# Shaping a minibinder against a RelE/ParE family toxin

The target is a type II toxin-antitoxin system RelE/ParE family toxin from Bacillota: MDRIKIYKPPDGPAQTAEFIEGLEPKLRDKVIRQILYLSRMSPAELREPHYKHFSIEKYQSLYELRERGRVVVRIIFTPCPNGDYLLLHAFVKRQKRDTEKALEHSLRLLASLWDHPEYAVEYIVKEENRK

The starting design is a minibinder of 84 residues: SRKEKVKKQLKIFEKALKRYKELLKEAGSDNEKKISILSIRIIALSAAINYQKYFLKSEGGSASDEEFLDEMENRVYSGVKKLQ

Modelled complex:
Amino acid sequence: MDRIKIYKPPDGPAQTAEFIEGLEPKLRDKVIRQILYLSRMSPAELREPHYKHFSIEKYQSLYELRERGRVVVRIIFTPCPNGDYLLLHAFVKRQKRDTEKALEHSLRLLASLWDHPEYAVEYIVKEENRK
Amino acid sequence: SRKEKVKKQLKIFEKALKRYKELLKEAGSDNEKKISILSIRIIALSAAINYQKYFLKSEGGSASDEEFLDEMENRVYSGVKKLQ
């Protein structure tokens, strides 16, 4: 998907891609569509209800994509200076503390990208899920 | 102290961030791999700086904060120092 990168370590899956593929078909389609919209927007265009920019200083690099169906889906991502968006981590939000854990995890992924910028790879949507 | 160490590291990280942004501006538009690598490292460095600023303003870190700052030191600071 143009302008969309995803975190993928060499010894493991792209967590966010596997998470999206494992969603119910209707919710998966909504999430993929919202990521497609993201790929066509600038950071200044990102607004609630589907996007949040975290204002707390330690998380100020991070944004959240928001969708819901039978479960509440969140994807932590960050804008890149080259105009790309990097998807870091996806989760089901059940409790308030789930967001804090996801943000802390996402910062550790960003730290690893200093050593391994190659872990940011193109997000490829499976052909059966393209619409 | 941890705060004094982080204050020194923050100054180094801010200088490196400025240098990386200059390198990104200087990169030719047809060198997509270099632009991508620079962009990713700028994000990693910016996130580390934001955390350092948060830590310096706080009354003290949780164990989680200390672990993250240790990881920043081991990964980012060592790499930034090597480029200078």

The site centres on a target helix bearing Leu107, Arg108, Leu110, Leu113 and Trp114, together with target loops around Lys58 and Pro81. The binder meets it mainly with helices 2 and 3. Every structure and every effect on binding described here comes from computation rather than experiment.

## The target helix and neighbouring loops

Is the Ile40Leu/Phe68Leu variant predicted to be a better binder than the starting design? Yes, it is predicted better. On binder helix 2, Leu40 keeps isoleucine's nonpolar partners, target Leu113, Pro117 and Ala120. On helix 3, Leu68 stays against target Arg108 but trades Leu107 for Glu104, while binder Met72 takes up Leu107. The leucines may let the helices settle more comfortably, though neither can be credited alone. Both changes enter the running best.

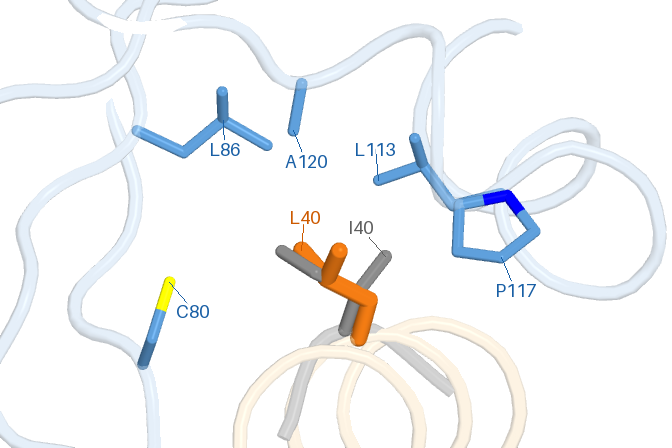
Ile40Leu beside target Leu113, Pro117 and Ala120, with the old side chain gray, the new one orange and target residues blue. Dashes in these pictures mark polar contacts in a single prediction; the text counts only contacts that most of the models share.

Is Arg41Tyr/Ile43Thr/Ala44Leu expected to outperform the running best at binding? No, it is expected to underperform badly, and is dropped. Along binder helix 2, Tyr41 loses arginine's hydrogen bond to the target Trp114 backbone, and Thr43 gives up target Thr78, Pro81 and Leu110. Binder Leu44 reaches more of the target helix than alanine does, but the whole pose shifts, so the cause is hard to assign.

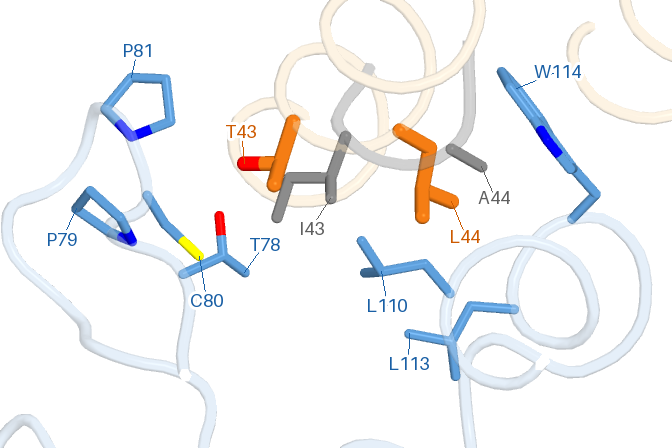
Ile43Thr/Ala44Leu among target Thr78, Cys80, Pro81, Leu110 and Trp114.

Does Ile35Val/Ser36Asp/Arg41Gln show enhanced predicted affinity? No, it is comparable, and the running best stands. Binder Asp36, on helix 2, gains salt bridges to target Arg3 and Lys5 but sits near the like charge of Asp84. Binder Val35 nearly lets go of target Asn82, and Gln41 rests on target Trp114 without the backbone hydrogen bond. Gains and losses may cancel.

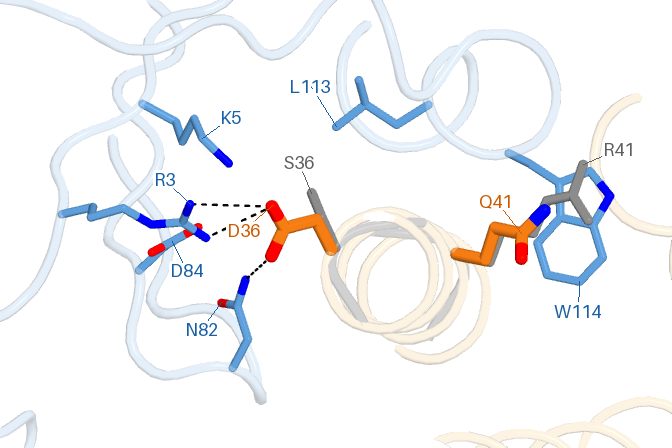
Ser36Asp/Arg41Gln with target Arg3, Lys5, Asn82, Asp84 and Trp114.

Is Leu24Gln/Ala47Pro/Tyr54Arg predicted to be the better binder? No, it is predicted far worse, and is discarded. Binder Arg54 brings a positive charge close to target Lys58, where tyrosine lies against both Ile56 and Lys58. Binder Pro47 trades alanine's contact with target Leu110 for Leu107 and, lacking a backbone hydrogen-bond donor, may distort helix 2. Gln24, on binder helix 1, only grazes the target.

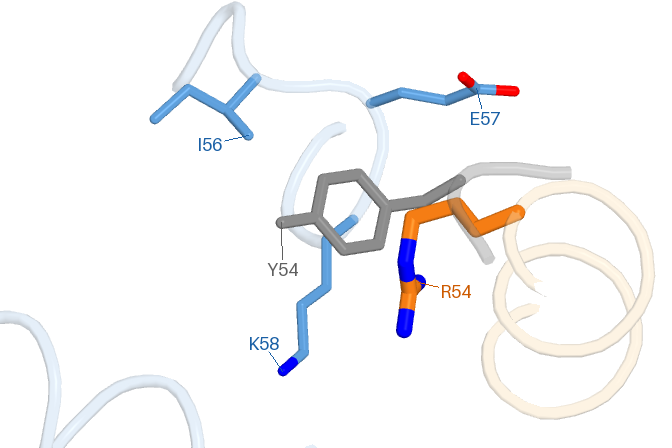
Tyr54Arg beside target Ile56, Glu57 and Lys58.

## Around target Trp114 and Pro81

Does Tyr20Trp/Ala44Val/Leu45Glu outperform the running best in modelled binding? No, it underperforms by a wide margin and is set aside. All three original residues, on binder helices 1 and 2, touch target Trp114. The variant cannot be placed reliably, so its contacts are unknown, but a charged glutamate in that nonpolar cluster is a plausible cost.

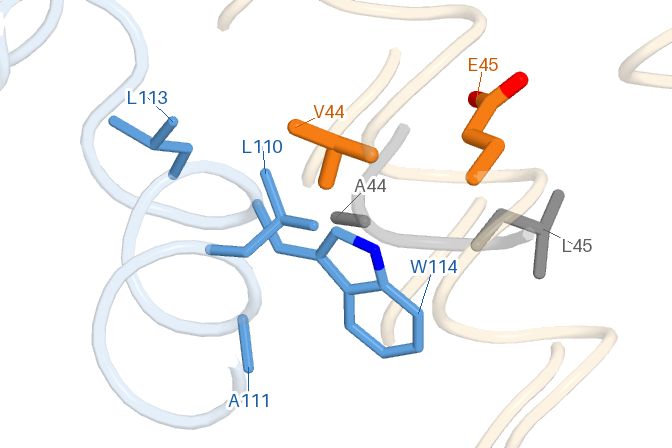
Ala44Val/Leu45Glu with target Leu110, Ala111, Leu113 and Trp114.

Does Ser39Ile/Ile42Tyr/Glu71Gln enhance the computed affinity? No, it is greatly diminished, and nothing is kept. In the running best, Ser39 and Ile42 lie against target Pro81, Ser39 hydrogen-bonds to the target Asn82 backbone, and Glu71 pairs with target Arg108. Losing a hydroxyl, adding bulk or removing a charge could each matter, but the variant's placement is too uncertain to tell.

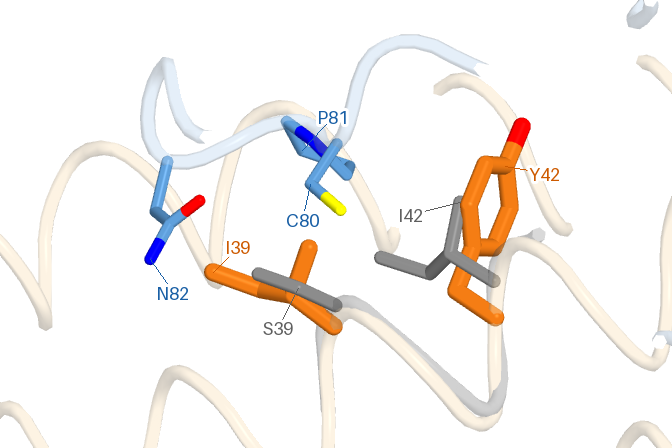
Ser39Ile/Ile42Tyr beside target Cys80, Pro81 and Asn82.

## The polar rim and the Pro117 patch

Is Lys53Asp/Tyr54Phe/Arg75Gln predicted to bind better? No, it is predicted worse, so the running best holds. Binder Asp53 loses lysine's contact with target Glu57, and Phe54 keeps target Lys58 but loses Ile56. On binder helix 3, position 75 leaves target Ala111 and Ser112 for Gln60, while binder Tyr20 moves from target Trp114 to Pro81. Such scattered differences suggest that the binder sits differently.

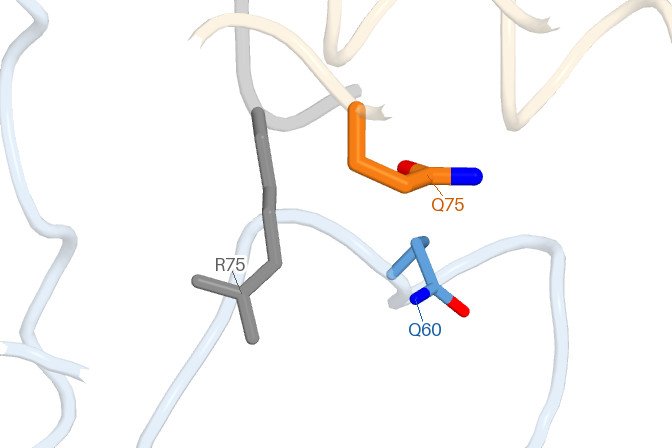
Arg75Gln near target Gln60, with the old binder laid onto the new pose.

Should we expect Asp65Ala/Arg75Leu to outperform the running best? No, they are predicted to bind alike, and neither change is kept. On binder helix 3, Ala65 gives up a salt bridge to target Lys58, while Leu75 covers target Ala111 and Ser112 as arginine does. Neither charge appears essential.

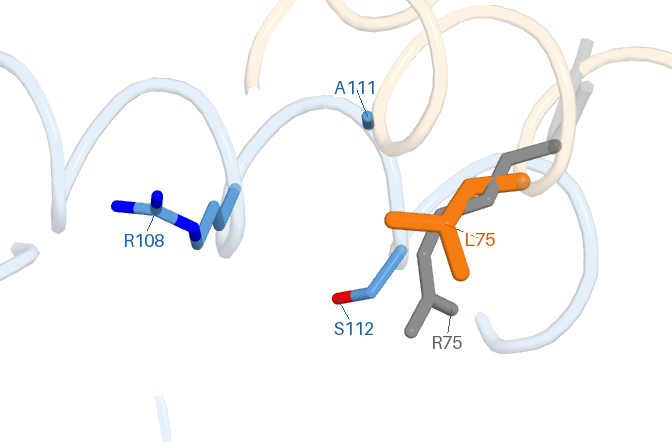
Arg75Leu beside target Arg108, Ala111 and Ser112.

Does Ile35Leu/Leu40Asp/Leu68Lys show enhanced modelled affinity? No, it is sharply diminished, and the variant is dropped. Binder Asp40 keeps target Pro117 but loses Leu113 and Ala120, and a carboxylate probably suits this nonpolar patch poorly. Binder Leu35 loses target Asn82. A new salt bridge from binder Lys68 to target Glu104 does not rescue the combination.

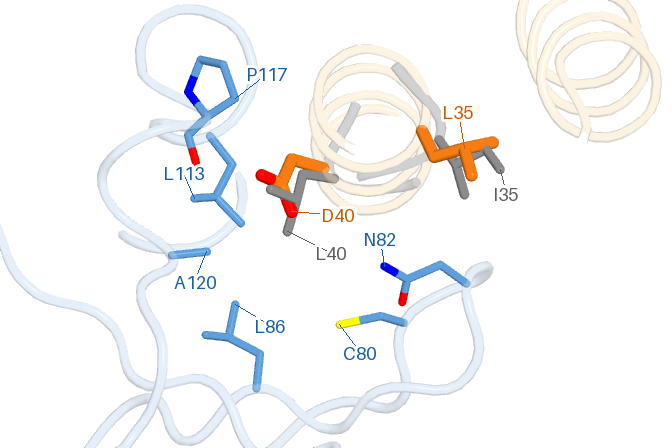
Leu40Asp/Ile35Leu with target Asn82, Leu113, Pro117 and Ala120.

## The Lys58 loop

Is Ser36Tyr/Ala47Gln/Glu71Leu predicted to be the better binder? No, it is predicted worse, and is left behind. Binder Tyr36 gains target Lys5 and Ala120, and Gln47 adds hydrogen bonds to target Lys58 and Ser61, while Leu71 loses the salt bridge to target Arg108. That loss, or the cost of burying a larger polar group at binder position 47, may outweigh the added contacts.

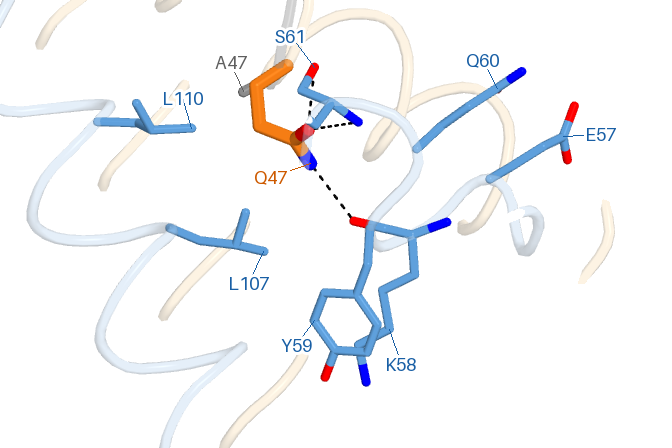
Ala47Gln among target Lys58, Ser61, Leu107 and Leu110.

Does Tyr54Trp/Asp65Glu outperform the running best in computed binding? No, they perform alike, and the running best stays. Binder Trp54 retains target Ile56 and Lys58 and adds packing and a backbone hydrogen bond with Glu57. Binder Glu65 preserves the salt bridge to target Lys58. The extra contact brings no evident benefit.

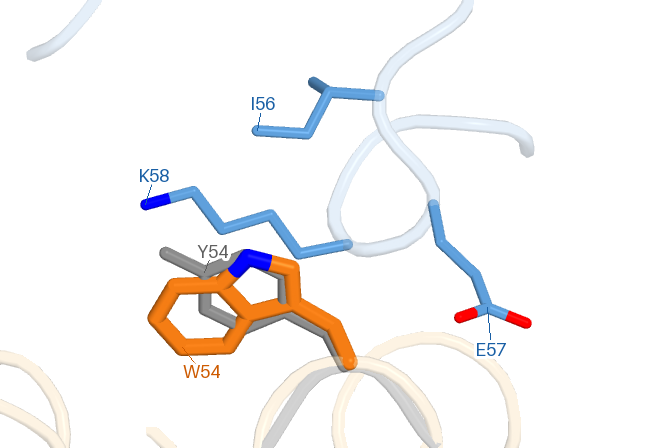
Tyr54Trp against target Ile56, Glu57 and Lys58.

## The helical face from Leu107 to Trp114

Does Ala44Ile/Arg75Ala/Gly79Leu enhance predicted affinity? No, it is comparable, and is not adopted. Binder Ile44 reaches target Leu110 and Leu113 as well as Trp114, which Leu79 on binder helix 3 also meets. However, binder Ala75 loses target Ser112, Leu40 loses target Leu113, and Met72 loses target Ala111. Packing seems to be redistributed with little net gain.

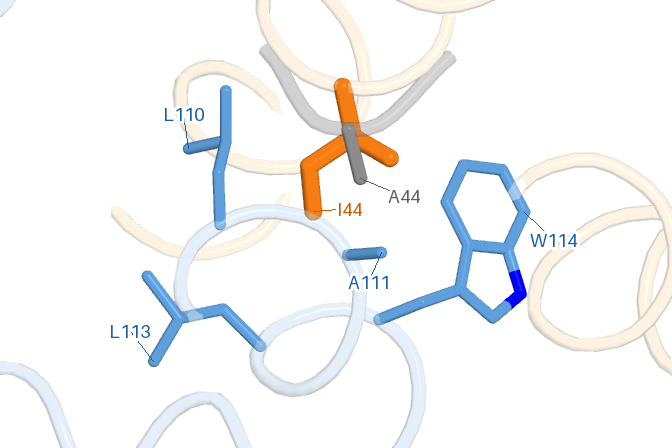
Ala44Ile among target Leu110, Ala111, Leu113 and Trp114.

Is Arg41Tyr/Leu68Arg/Met72Trp predicted to bind better? No, it is predicted far worse, and is discarded. No dependable arrangement of the complex emerges, so we can only reason from the old contacts. Binder Arg68 might repel target Arg108, Trp72 might crowd target Leu107 and Ala111, and Tyr41 may forfeit the hydrogen bond to target Trp114.

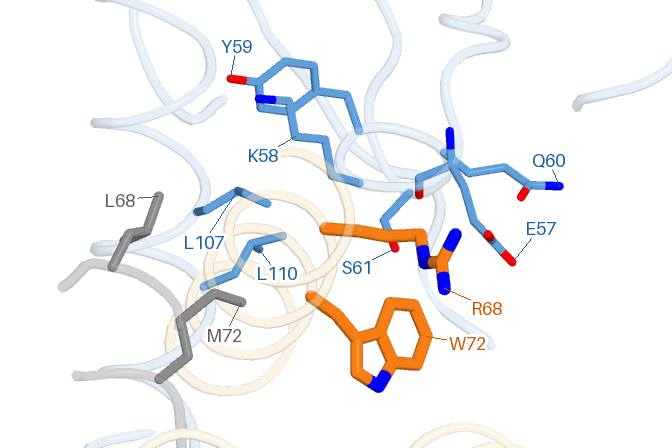
Leu68Arg/Met72Trp laid onto the earlier design's pose, with target Lys58, Gln60, Leu107 and Leu110.

Is Arg41Lys/Lys57Gln/Arg75Leu expected to outperform the running best? No, their predicted binding is alike, so nothing carries forward. Binder Lys41 reproduces both arginine's packing on target Trp114 and its hydrogen bond to that backbone. Binder Gln57 surrenders the salt bridge to target Glu57, which appears dispensable, and Leu75 keeps target Ala111 but loses Ser112.

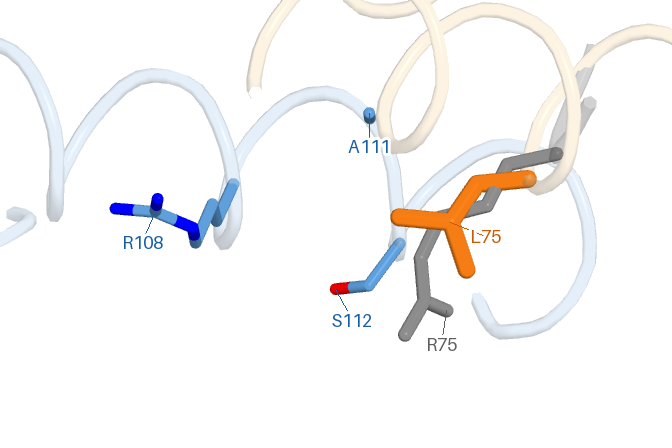
Arg75Leu with target Arg108, Ala111 and Ser112.

Does Asn31Asp/Ala44Ile/Tyr51Phe show enhanced computed affinity? Yes, it is enhanced, and all three changes join the running best. Binder Ile44 again extends from target Trp114 to Leu110 and Leu113. Phe51, on binder helix 2, keeps target Lys58 and Leu107 without the hydroxyl, while loop position 31 makes no lasting contact before or after. Better nonpolar filling is plausible, but Ala44Ile gives no gain with its earlier companions, so the credit belongs to the combination.

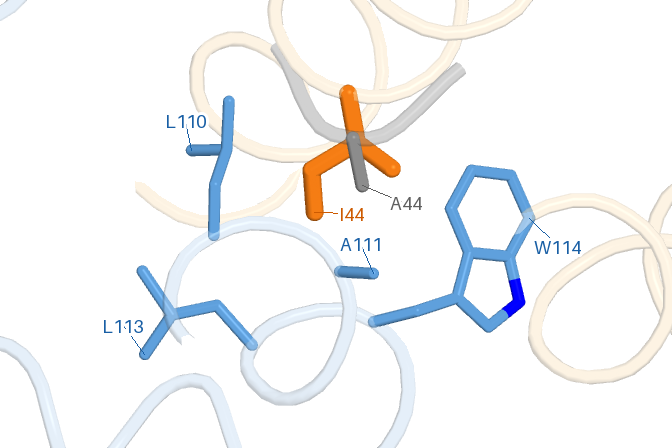
Ala44Ile beside target Leu110, Leu113 and Trp114.

## The edges at Arg108 and Glu57

Is Leu68Gln/Glu71Asp predicted to be the better binder now? No, it is predicted comparable, and is not kept. Binder Gln68 exchanges packing on target Leu107 and Arg108 for a hydrogen bond to the Glu104 backbone, and the shorter Asp71 loses target Arg108. A salt bridge from binder Arg75 to target Asp115 may compensate.

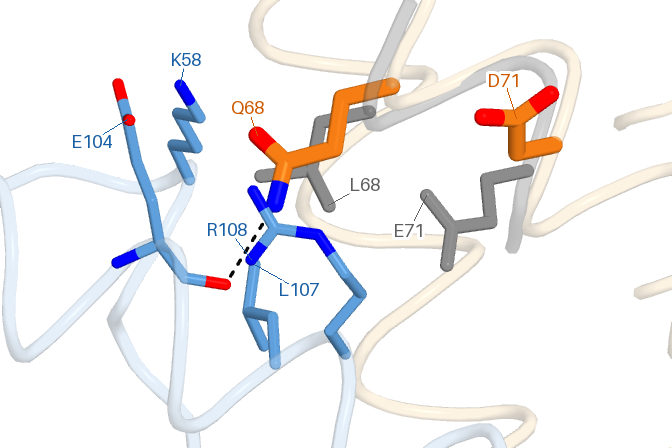
Leu68Gln/Glu71Asp with target Lys58, Glu104, Leu107 and Arg108.

Does Ile43Ala/Asn50Ala/Tyr54Ser outperform the running best in modelled binding? No, they perform alike, and the running best remains. Binder Ala43 loses target Thr78, Ala50 loses the hydrogen bond to target Ser61 but meets Gln60, and Ser54 keeps target Glu57 and Lys58 without Ile56. Trimming all three suggests that their bulk contributes little in this setting.

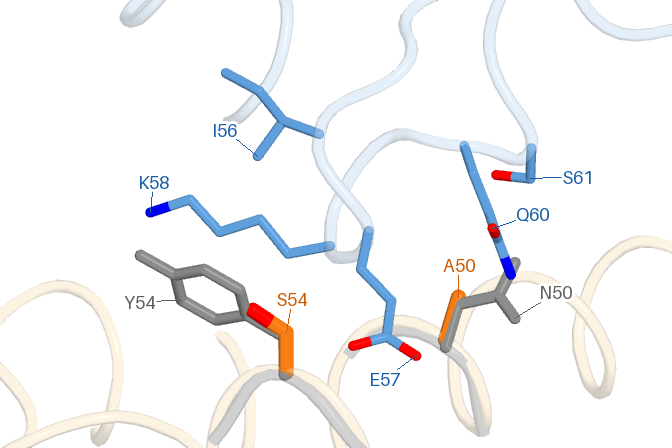
Asn50Ala/Tyr54Ser beside target Ile56, Glu57, Lys58, Gln60 and Ser61.

## The whole interface

The best design overall, predicted to bind better than the start, carries Asn31Asp/Ile40Leu/Ala44Ile/Tyr51Phe/Phe68Leu: SRKEKVKKQLKIFEKALKRYKELLKEAGSDDEKKISILSLRIIILSAAINFQKYFLKSEGGSASDEELLDEMENRVYSGVKKLQ

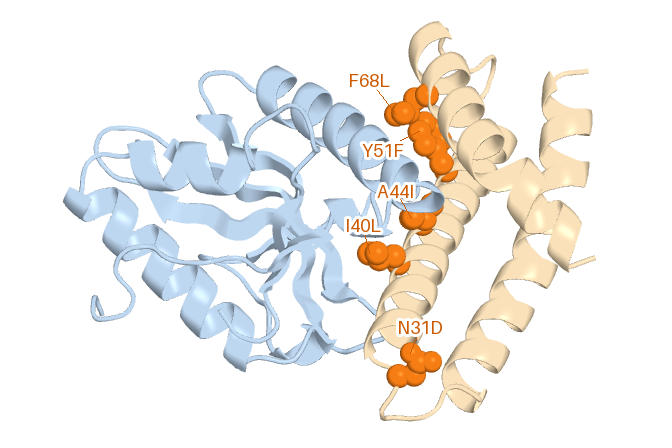
The final complex, with the target pale blue, the binder pale orange and side chains that differ from the start as orange spheres.

So what does this target want? The predictions favor nonpolar coverage of its helix. Binder Tyr20, Ile44, Leu45, Val76 and Val80 surround target Trp114, binder Leu40 covers Pro117, and binder Phe51, Leu68 and Met72 gather on Leu107. Binder Ser39 and Ile42 hold the target's Pro81 loop. At binder position 41, arginine or lysine can bond to the target backbone, although a variant with glutamine fares similarly.

The predictions are more permissive at binder positions 43, 50, 54, 57, 65 and 75, where smaller or uncharged side chains can be tolerated, and added salt bridges guarantee nothing. They disfavor variants with acids at 40 or 45, tyrosine at 41, proline or glutamine at 47, positive charges at 54 or 68, or extra bulk at 39, 42 and 72. Each of these warnings is an inference from changes made together.